Substitutions in a nanobody designed against a bacterial SHSP domain-containing protein

The target is a bacterial SHSP domain-containing protein with the sequence: MEKTKLVPPVDVYETGDKYILVLDMPGADKEKIEVTAENEKLTVKGTAAVVSEEWTPLSSEFALGDYFREFTIGHKIDQEKIDAKYDNGVLTVELGKSELAKPRKIEVKLN

The starting nanobody, numbered sequentially along its chain, is: DVQLVESGGGLVQPGGSLRLSCAASESILSLPLIAWYRQGPGEQRELVAVIFNDDDIIYADSVKGRFTISRDNAKNMVYLLMSNLRPEDTAVYYCNRSRRSPWGQGTQVTVSS

This is the structural model for those sequences.
Amino acid sequence: MEKTKLVPPVDVYETGDKYILVLDMPGADKEKIEVTAENEKLTVKGTAAVVSEEWTPLSSEFALGDYFREFTIGHKIDQEKIDAKYDNGVLTVELGKSELAKPRKIEVKLN
Amino acid sequence: DVQLVESGGGLVQPGGSLRLSCAASESILSLPLIAWYRQGPGEQRELVAVIFNDDDIIYADSVKGRFTISRDNAKNMVYLLMSNLRPEDTAVYYCNRSRRSPWGQGTQVTVSS
Repeated sequence: MEKTKLVPPVDVYETGDKYILVLDMPGADKEKIEVTAENEKLTVKGTAAVVSEEWTPLSSEFALGDYFREFTIGHKIDQEKIDAKYDNGVLTVELGKSELAKPRKIEVKLN
Repeated sequence: DVQLVESGGGLVQPGGSLRLSCAASESILSLPLIAWYRQGPGEQRELVAVIFNDDDIIYADSVKGRFTISRDNAKNMVYLLMSNLRPEDTAVYYCNRSRRSPWGQGTQVTVSS
């Protein structure tokens, strides 16, 4: 059975200390989801559950294949503060902000 | 799969308050987030508020200061307390764990004099 490459949709949220990516990856095998951060890129891979090789679908209302998505992450992300959790077809990736990306108050010096 | 069912909508006058409920079929502690969305007449569905499992919260700018999202883990409920309602808050409100998960029926909120 040939597999196709699927691009999971993503929602992006931002709080004061992190970014949160929420990717729709229905039917993915949770043990084959891979999230890596390297060279200022965040890569998300997953393998969708395949239909049994003994069974040929008469029609399919959803794609079968491998999930792949890549994001550019810059100096605003602390790559040591990345966490991921997959549950109920949804992958959530939390990306901690580096200290350079957080707002700070600049003290006004009075002379 | 965790199923989410919205309730608590109704007709309310401008300046009034309403609390929406999102009931989960299983523990909400296993979900990374639950969010409220709304869709007004002829509009696209838009984010209203998000509560994360670590209790971080995000509000859309249009509702910040007027709406409060909260949760009750023991009852598997997420709430949206809407205060100082305006006619432009009229919409069908949905709760969901992502934009791509199946949507429920929603609950209608109508703000009209």

None of these binders has been made or assayed, so all structures and binding effects are predictions.

The first design carries F52A/R100K, in the binder's CDR2 and CDR3. The starting nanobody, which serves as the baseline, has no reliable pose on the target, so the original residues have no assignable contacts. The design scores below the baseline. Removing the ring and exchanging one positive side chain for another leaves the pose unresolved.

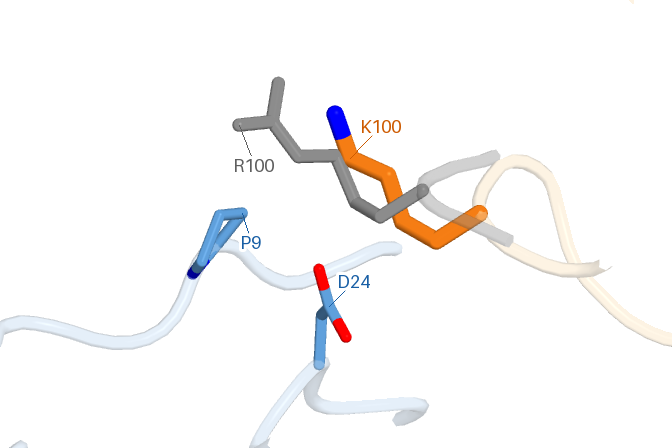
Binder substitution R100K near target P9 and D24, with the old side chain in gray, the new one in orange and target residues in blue. In every panel, a dashed line is a polar contact in that particular model; the description keeps to bonds found in a majority of the models.

F52I/R99K/R100L replaces the same ring and two CDR3 arginines, all without known partners. Binding is predicted to be weaker. The pose remains uncertain, so no contact accounts for the decline.

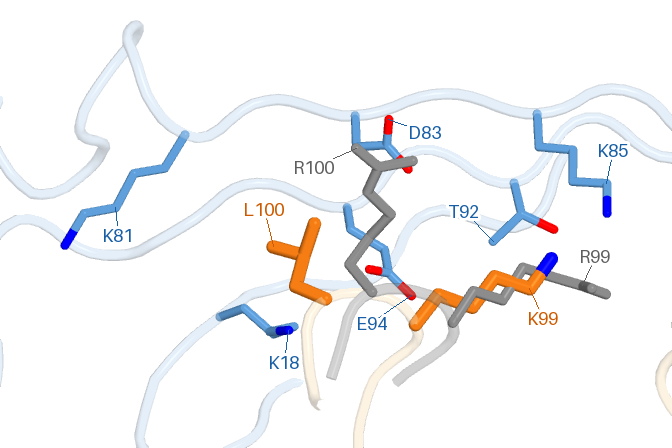
R99K and R100L with target K18, K85, T92 and E94, the old binder superimposed on the new pose.

In F52S/S101I, CDR2 becomes more polar and CDR3 more hydrophobic, again at positions with no established contacts. The modelled interaction gets weaker, and no dependable pose emerges.

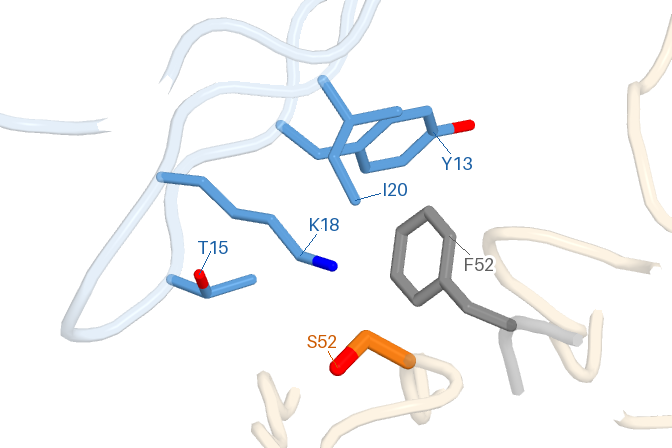
F52S with target Y13, T15, K18 and I20.

L29F/V50T/R97K alters one residue in each binder loop, none with a defined partner. This design scores below the baseline. Its placement is also uncertain, and the three effects cannot be separated.

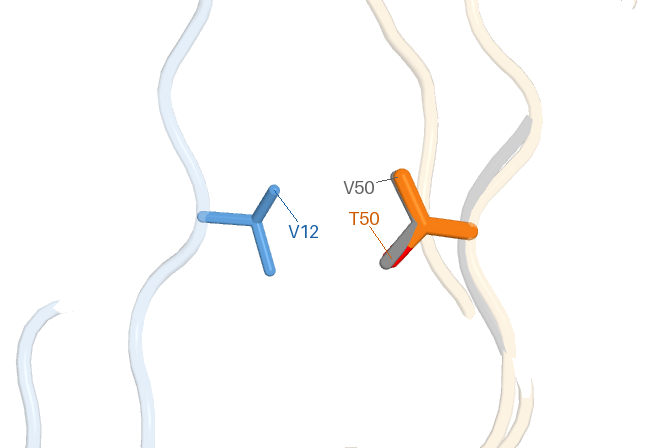
V50T beside target V12, with the old binder overlaid on the new pose.

P32S/F52Y removes a CDR1 proline and adds a hydroxyl to the CDR2 ring, neither of which has a known contact. The pair is predicted to bind more weakly, still without a settled position on the target.

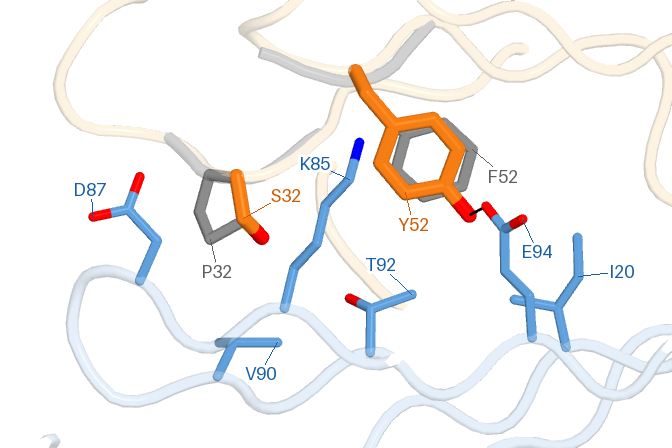
P32S and F52Y with target I20, K85, D87 and T92, the old binder superimposed on the new pose.

F52I/I58A shrinks two hydrophobic CDR2 side chains whose partners are undefined. It scores below the baseline. Less nonpolar surface is available for burial, but there is no reliable pose to confirm that explanation.

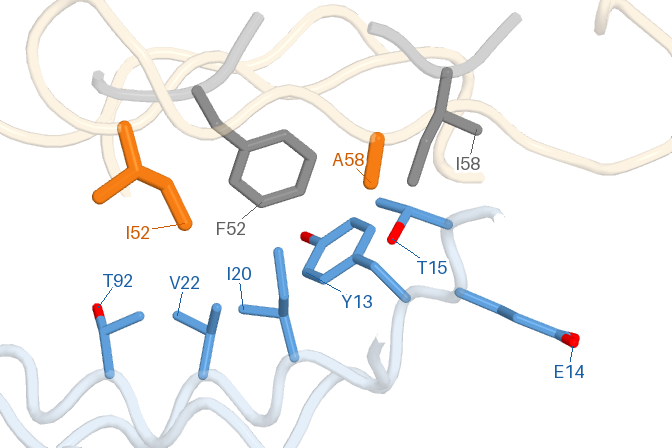
F52I and I58A with target Y13, T15, I20 and V22.

The next design makes F52Y alone, on the same unplaced baseline. The modelled interaction weakens. Although the pose stays unresolved, this isolates a preference for phenylalanine over tyrosine in the starting sequence.

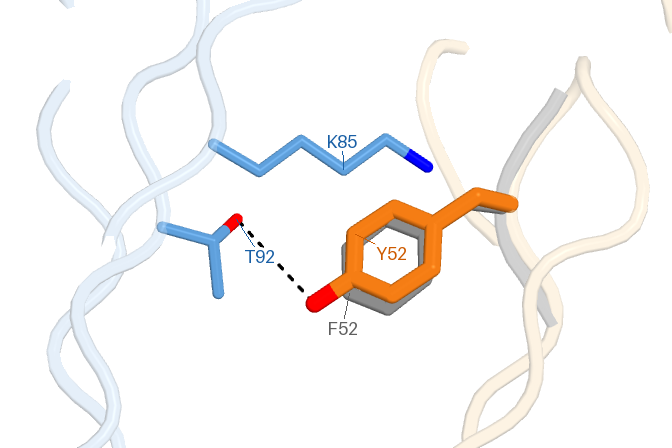
F52Y near target K85 and T92, with the old binder overlaid on the new pose.

L29W/D56H/S101H puts a ring into each loop, replacing residues with no assigned contacts. Predicted binding is weaker. The added bulk yields no trustworthy pose, and the starting sequence remains the baseline.

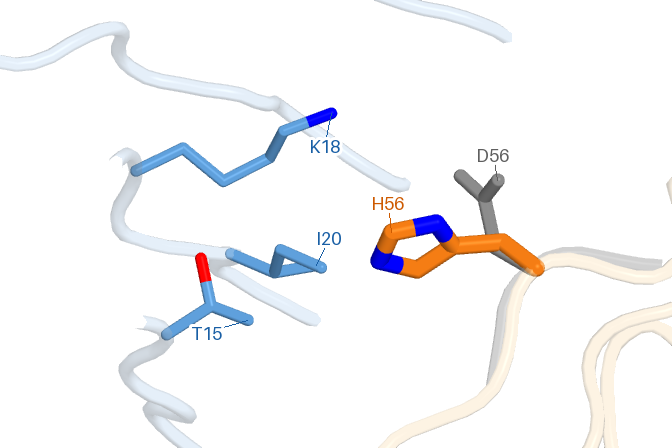
D56H with target T15, K18 and I20, the old binder superimposed on the new pose.

S98T/R100W changes a serine and an arginine in CDR3, both without known partners. The design scores far above the baseline and replaces it. A defined pose appears, with binder T98 resting against target V90 and binder W100 lying across target P9, V10, D11 and D24. The added methyl suits a valine neighbor, and the indole offers a broad packing face. Both plausibly anchor the loop, although their shares of the gain are unknown.

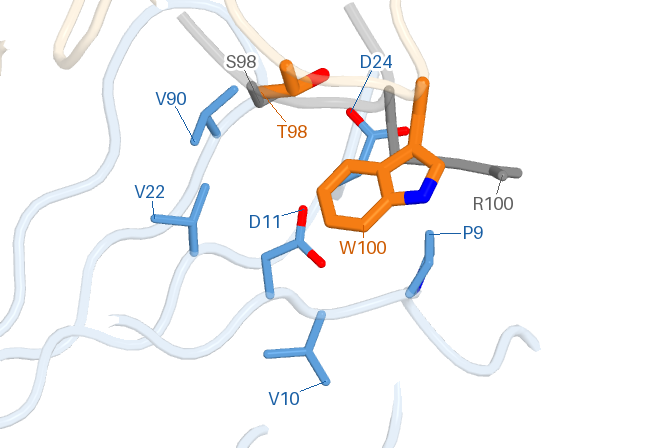
S98T and R100W with target P9, V10, D11, D24 and V90.

R99N replaces the binder arginine between those two residues, which lies against target D11 and forms a salt bridge with it. The variant is predicted to bind far more weakly, and the defined pose is lost. Asparagine is shorter and neutral, so this single substitution suggests that the charge pair, and the reach needed to make it, help hold CDR3 in place.

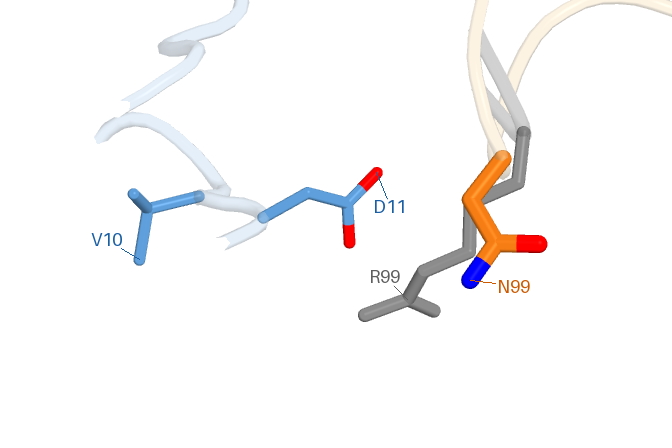
R99N with target V10 and D11.

L33V/I34V/N53S shortens three binder side chains. L33 packs against target V22, while I34 and N53 have no persistent target contact. The modelled interaction gets stronger, and this design becomes the baseline. Binder S53 hydrogen-bonds to target K85, V33 only grazes target V22, V90 and T92, and V34 still has no steady partner. Binder P32 shifts from target V90 to T92, R97 gains packing on V90, and R99 keeps its salt bridge to target D11 but loses its packing there. The smaller residues may let the loops settle better, though none can be credited individually.

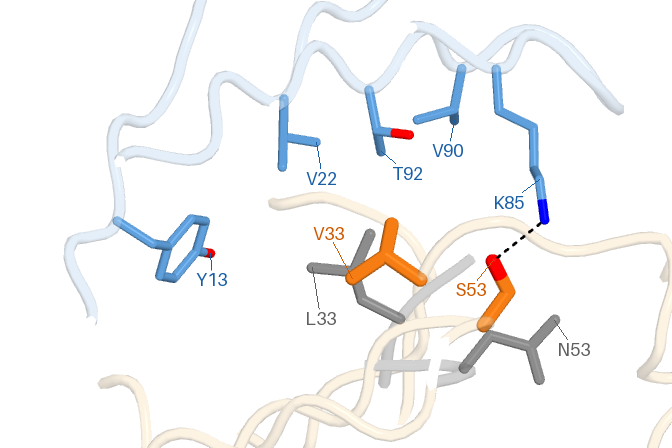
L33V and N53S with target V22, K85, V90 and T92.

In D54V/T98S, the binder gives up an aspartate that pairs with target K18 near the like-charged E94, and a threonine that packs on target V90. The result scores far below the baseline. V54 finds no steady partner, and S98 makes only marginal contact with V90. Binder R97 also leaves V90, and S30 loses a hydrogen bond to target N88, although R99 regains packing on target D11. The lost salt bridge and thinner coverage of V90 probably outweigh any relief of repulsion from E94.

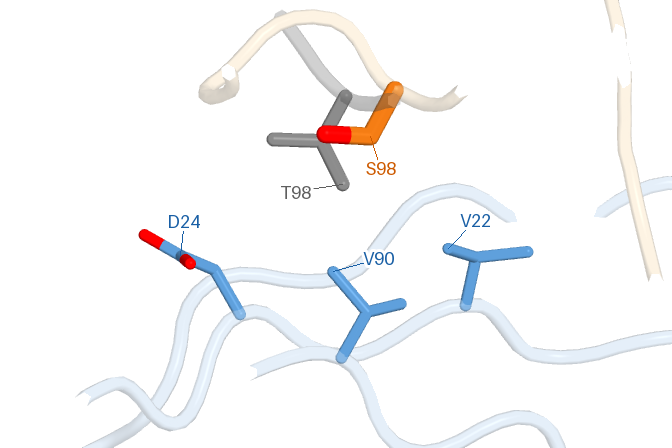
T98S with target V22, D24 and V90.

D56S/I58V/W100R alters a second binder aspartate paired with target K18, an isoleucine against target Y13, and the tryptophan spanning target P9, V10, D11 and D24. Predicted binding is much weaker. S56 retains a hydrogen bond to K18, and V58 still meets Y13. R100 packs on P9 and D24 and forms salt bridges with D11 and D24, but no longer covers V10. Contacts around target N88 also rearrange. The new charge pairs evidently do not offset the combined losses, which suggests that this acidic patch favors broad packing over an added positive charge.

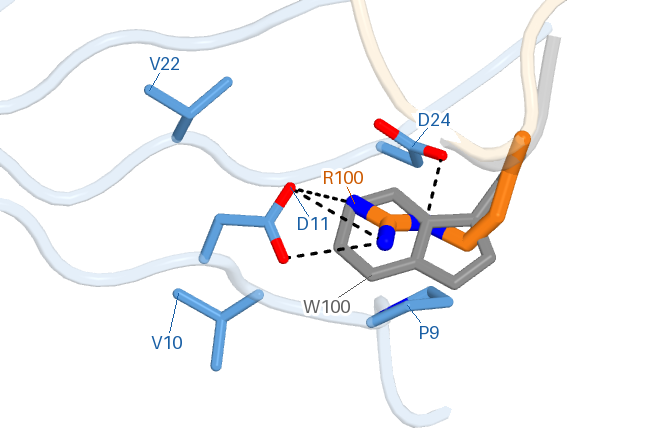
W100R with target P9, V10, D11 and D24.

D56T/W100Y/S101A revisits the binder's K18-paired aspartate and its tryptophan, and also replaces a serine that brushes target D24. The design scores below the baseline. T56 hydrogen-bonds to target K18 in place of the salt bridge, and A101 has no lasting contact. Y100 covers target P9, V10 and D24 but misses D11. The decline is smaller than in the W100R design, consistent with a smaller ring partly replacing the indole, though the accompanying substitutions differ.

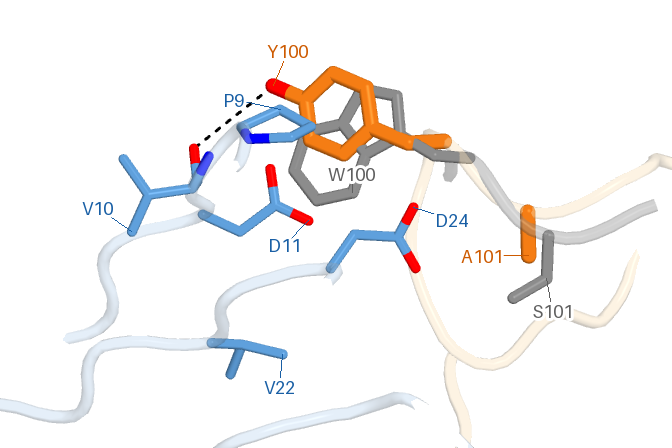
W100Y and S101A with target P9, V10, D11 and D24.

S30A/S53D/W100N replaces binder serines that hydrogen-bond to target N88 and K85, together with the CDR3 tryptophan. The modelled interaction becomes far weaker. No reliable pose remains, even though aspartate could in principle pair with K85. Loss of the large ring is a plausible cause, but the serine substitutions may contribute.

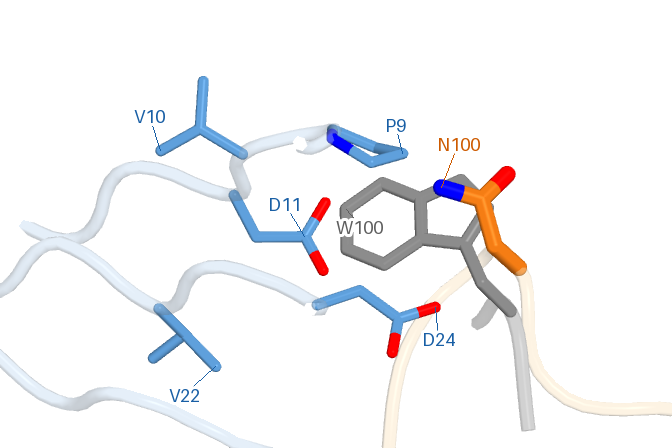
W100N with target P9, V10, D11 and D24.

P32S acts alone on the CDR1 proline, which packs against target D87 and T92. The design is predicted to bind more tightly and is carried forward as the baseline. Binder S32 hydrogen-bonds to both residues, adds a backbone hydrogen bond to D87, and packs on target K85. Binder R97 gains a salt bridge with D87, while E26 takes over from S30 in bonding to target N88. Serine supplies a hydroxyl and a backbone NH that proline lacks, which likely suits this polar patch. The same substitution scores below the starting sequence when combined with F52Y, so its benefit appears to depend on context.

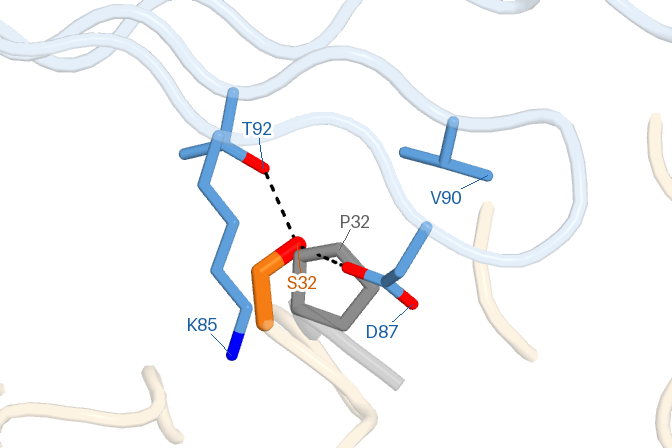
P32S with target K85, D87, V90 and T92.

S30N/R97Y/T98S involves three binder residues: S30 lightly touches target K85, D87 and N88, R97 pairs with D87, and both R97 and T98 pack on target V90. The design scores far below the baseline, and its placement becomes uncertain. Tyrosine cannot preserve the salt bridge and serine lacks threonine's methyl, so CDR3 probably loses two neighboring supports at once.

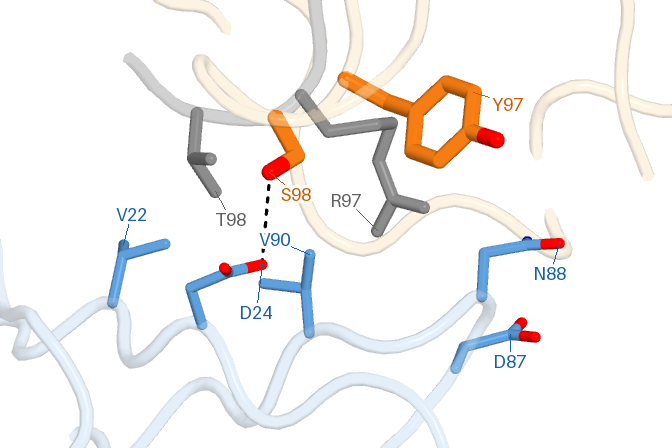
R97Y and T98S with target D24, D87, N88 and V90.

R97L/R99D removes the binder arginines that form salt bridges with target D87 and D11, the first of which also lies on V90. Binding is predicted to be far weaker. The nanobody adopts a different pose, in which L97 has no steady contact and D99 lies against target Y13. An aspartate at 99 would face the like-charged D11 in the original arrangement, which, with both bridges gone, may explain the move.

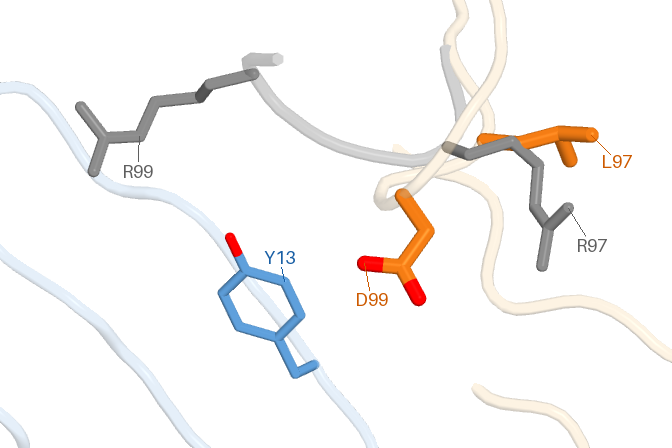
R97L and R99D with target Y13, the old binder overlaid on the new pose.

F52W/S53R/S101N enlarges three binder side chains. F52 sits on target Y13, I20 and V22, while S53 and S101 now only skim target K85 and D24, respectively. The modelled interaction gets much weaker. W52 keeps Y13 and I20 but loses V22, R53 presses a positive charge against K85, and N101 makes only faint contacts. Binder R97 gains contacts with target N88 and the D87 backbone. Charge repulsion and a poorer ring fit are likely contributors, but neither is isolated.

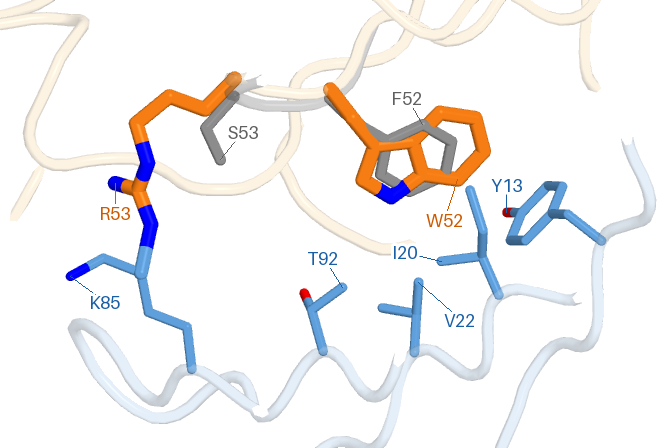
F52W and S53R with target Y13, I20, V22 and K85.

The best design overall carries P32S/L33V/I34V/N53S/S98T/R100W, has a confidently modelled interface, and scores far above the starting nanobody. Its sequence is: DVQLVESGGGLVQPGGSLRLSCAASESILSLSVVAWYRQGPGEQRELVAVIFSDDDIIYADSVKGRFTISRDNAKNMVYLLMSNLRPEDTAVYYCNRTRWSPWGQGTQVTVSS

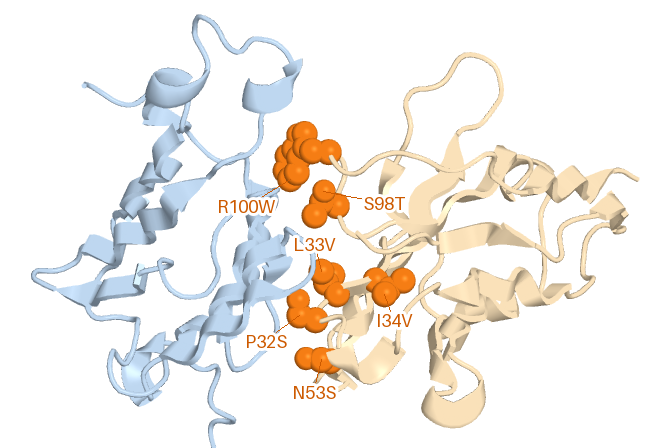
The final complex, with the target in pale blue, the binder in pale orange and side chains that differ from the start as orange spheres.

The predictions favor a binder that covers the nonpolar side chains on the target's strands and pairs with the charges around them. In CDR3, they favor a broad tryptophan at 100 over target P9, V10, D11 and D24, threonine at 98 against V90, and arginines at 97 and 99 opposite D87 and D11. In CDR1, they favor serine at 32 for hydrogen bonds to target D87 and T92, while binder E26 and framework V2 meet target N88. In CDR2, the favored design places phenylalanine at 52 on target Y13, I20 and V22, aliphatic residues at 50 and 58 on Y13, and aspartates at 54 and 56 beside K18, despite the nearby E94. Smaller residues at binder 33, 34 and 53 are favored as a group.

Single substitutions directly support only R99, S32 and, in the starting sequence, F52 over tyrosine; the other preferences are inferred from combinations and contacts. Within those limits, the predictions argue against removing the binder's salt bridges, shrinking its residues at 98 or 100, replacing the phenylalanine at 52, or placing a positive charge next to target K85.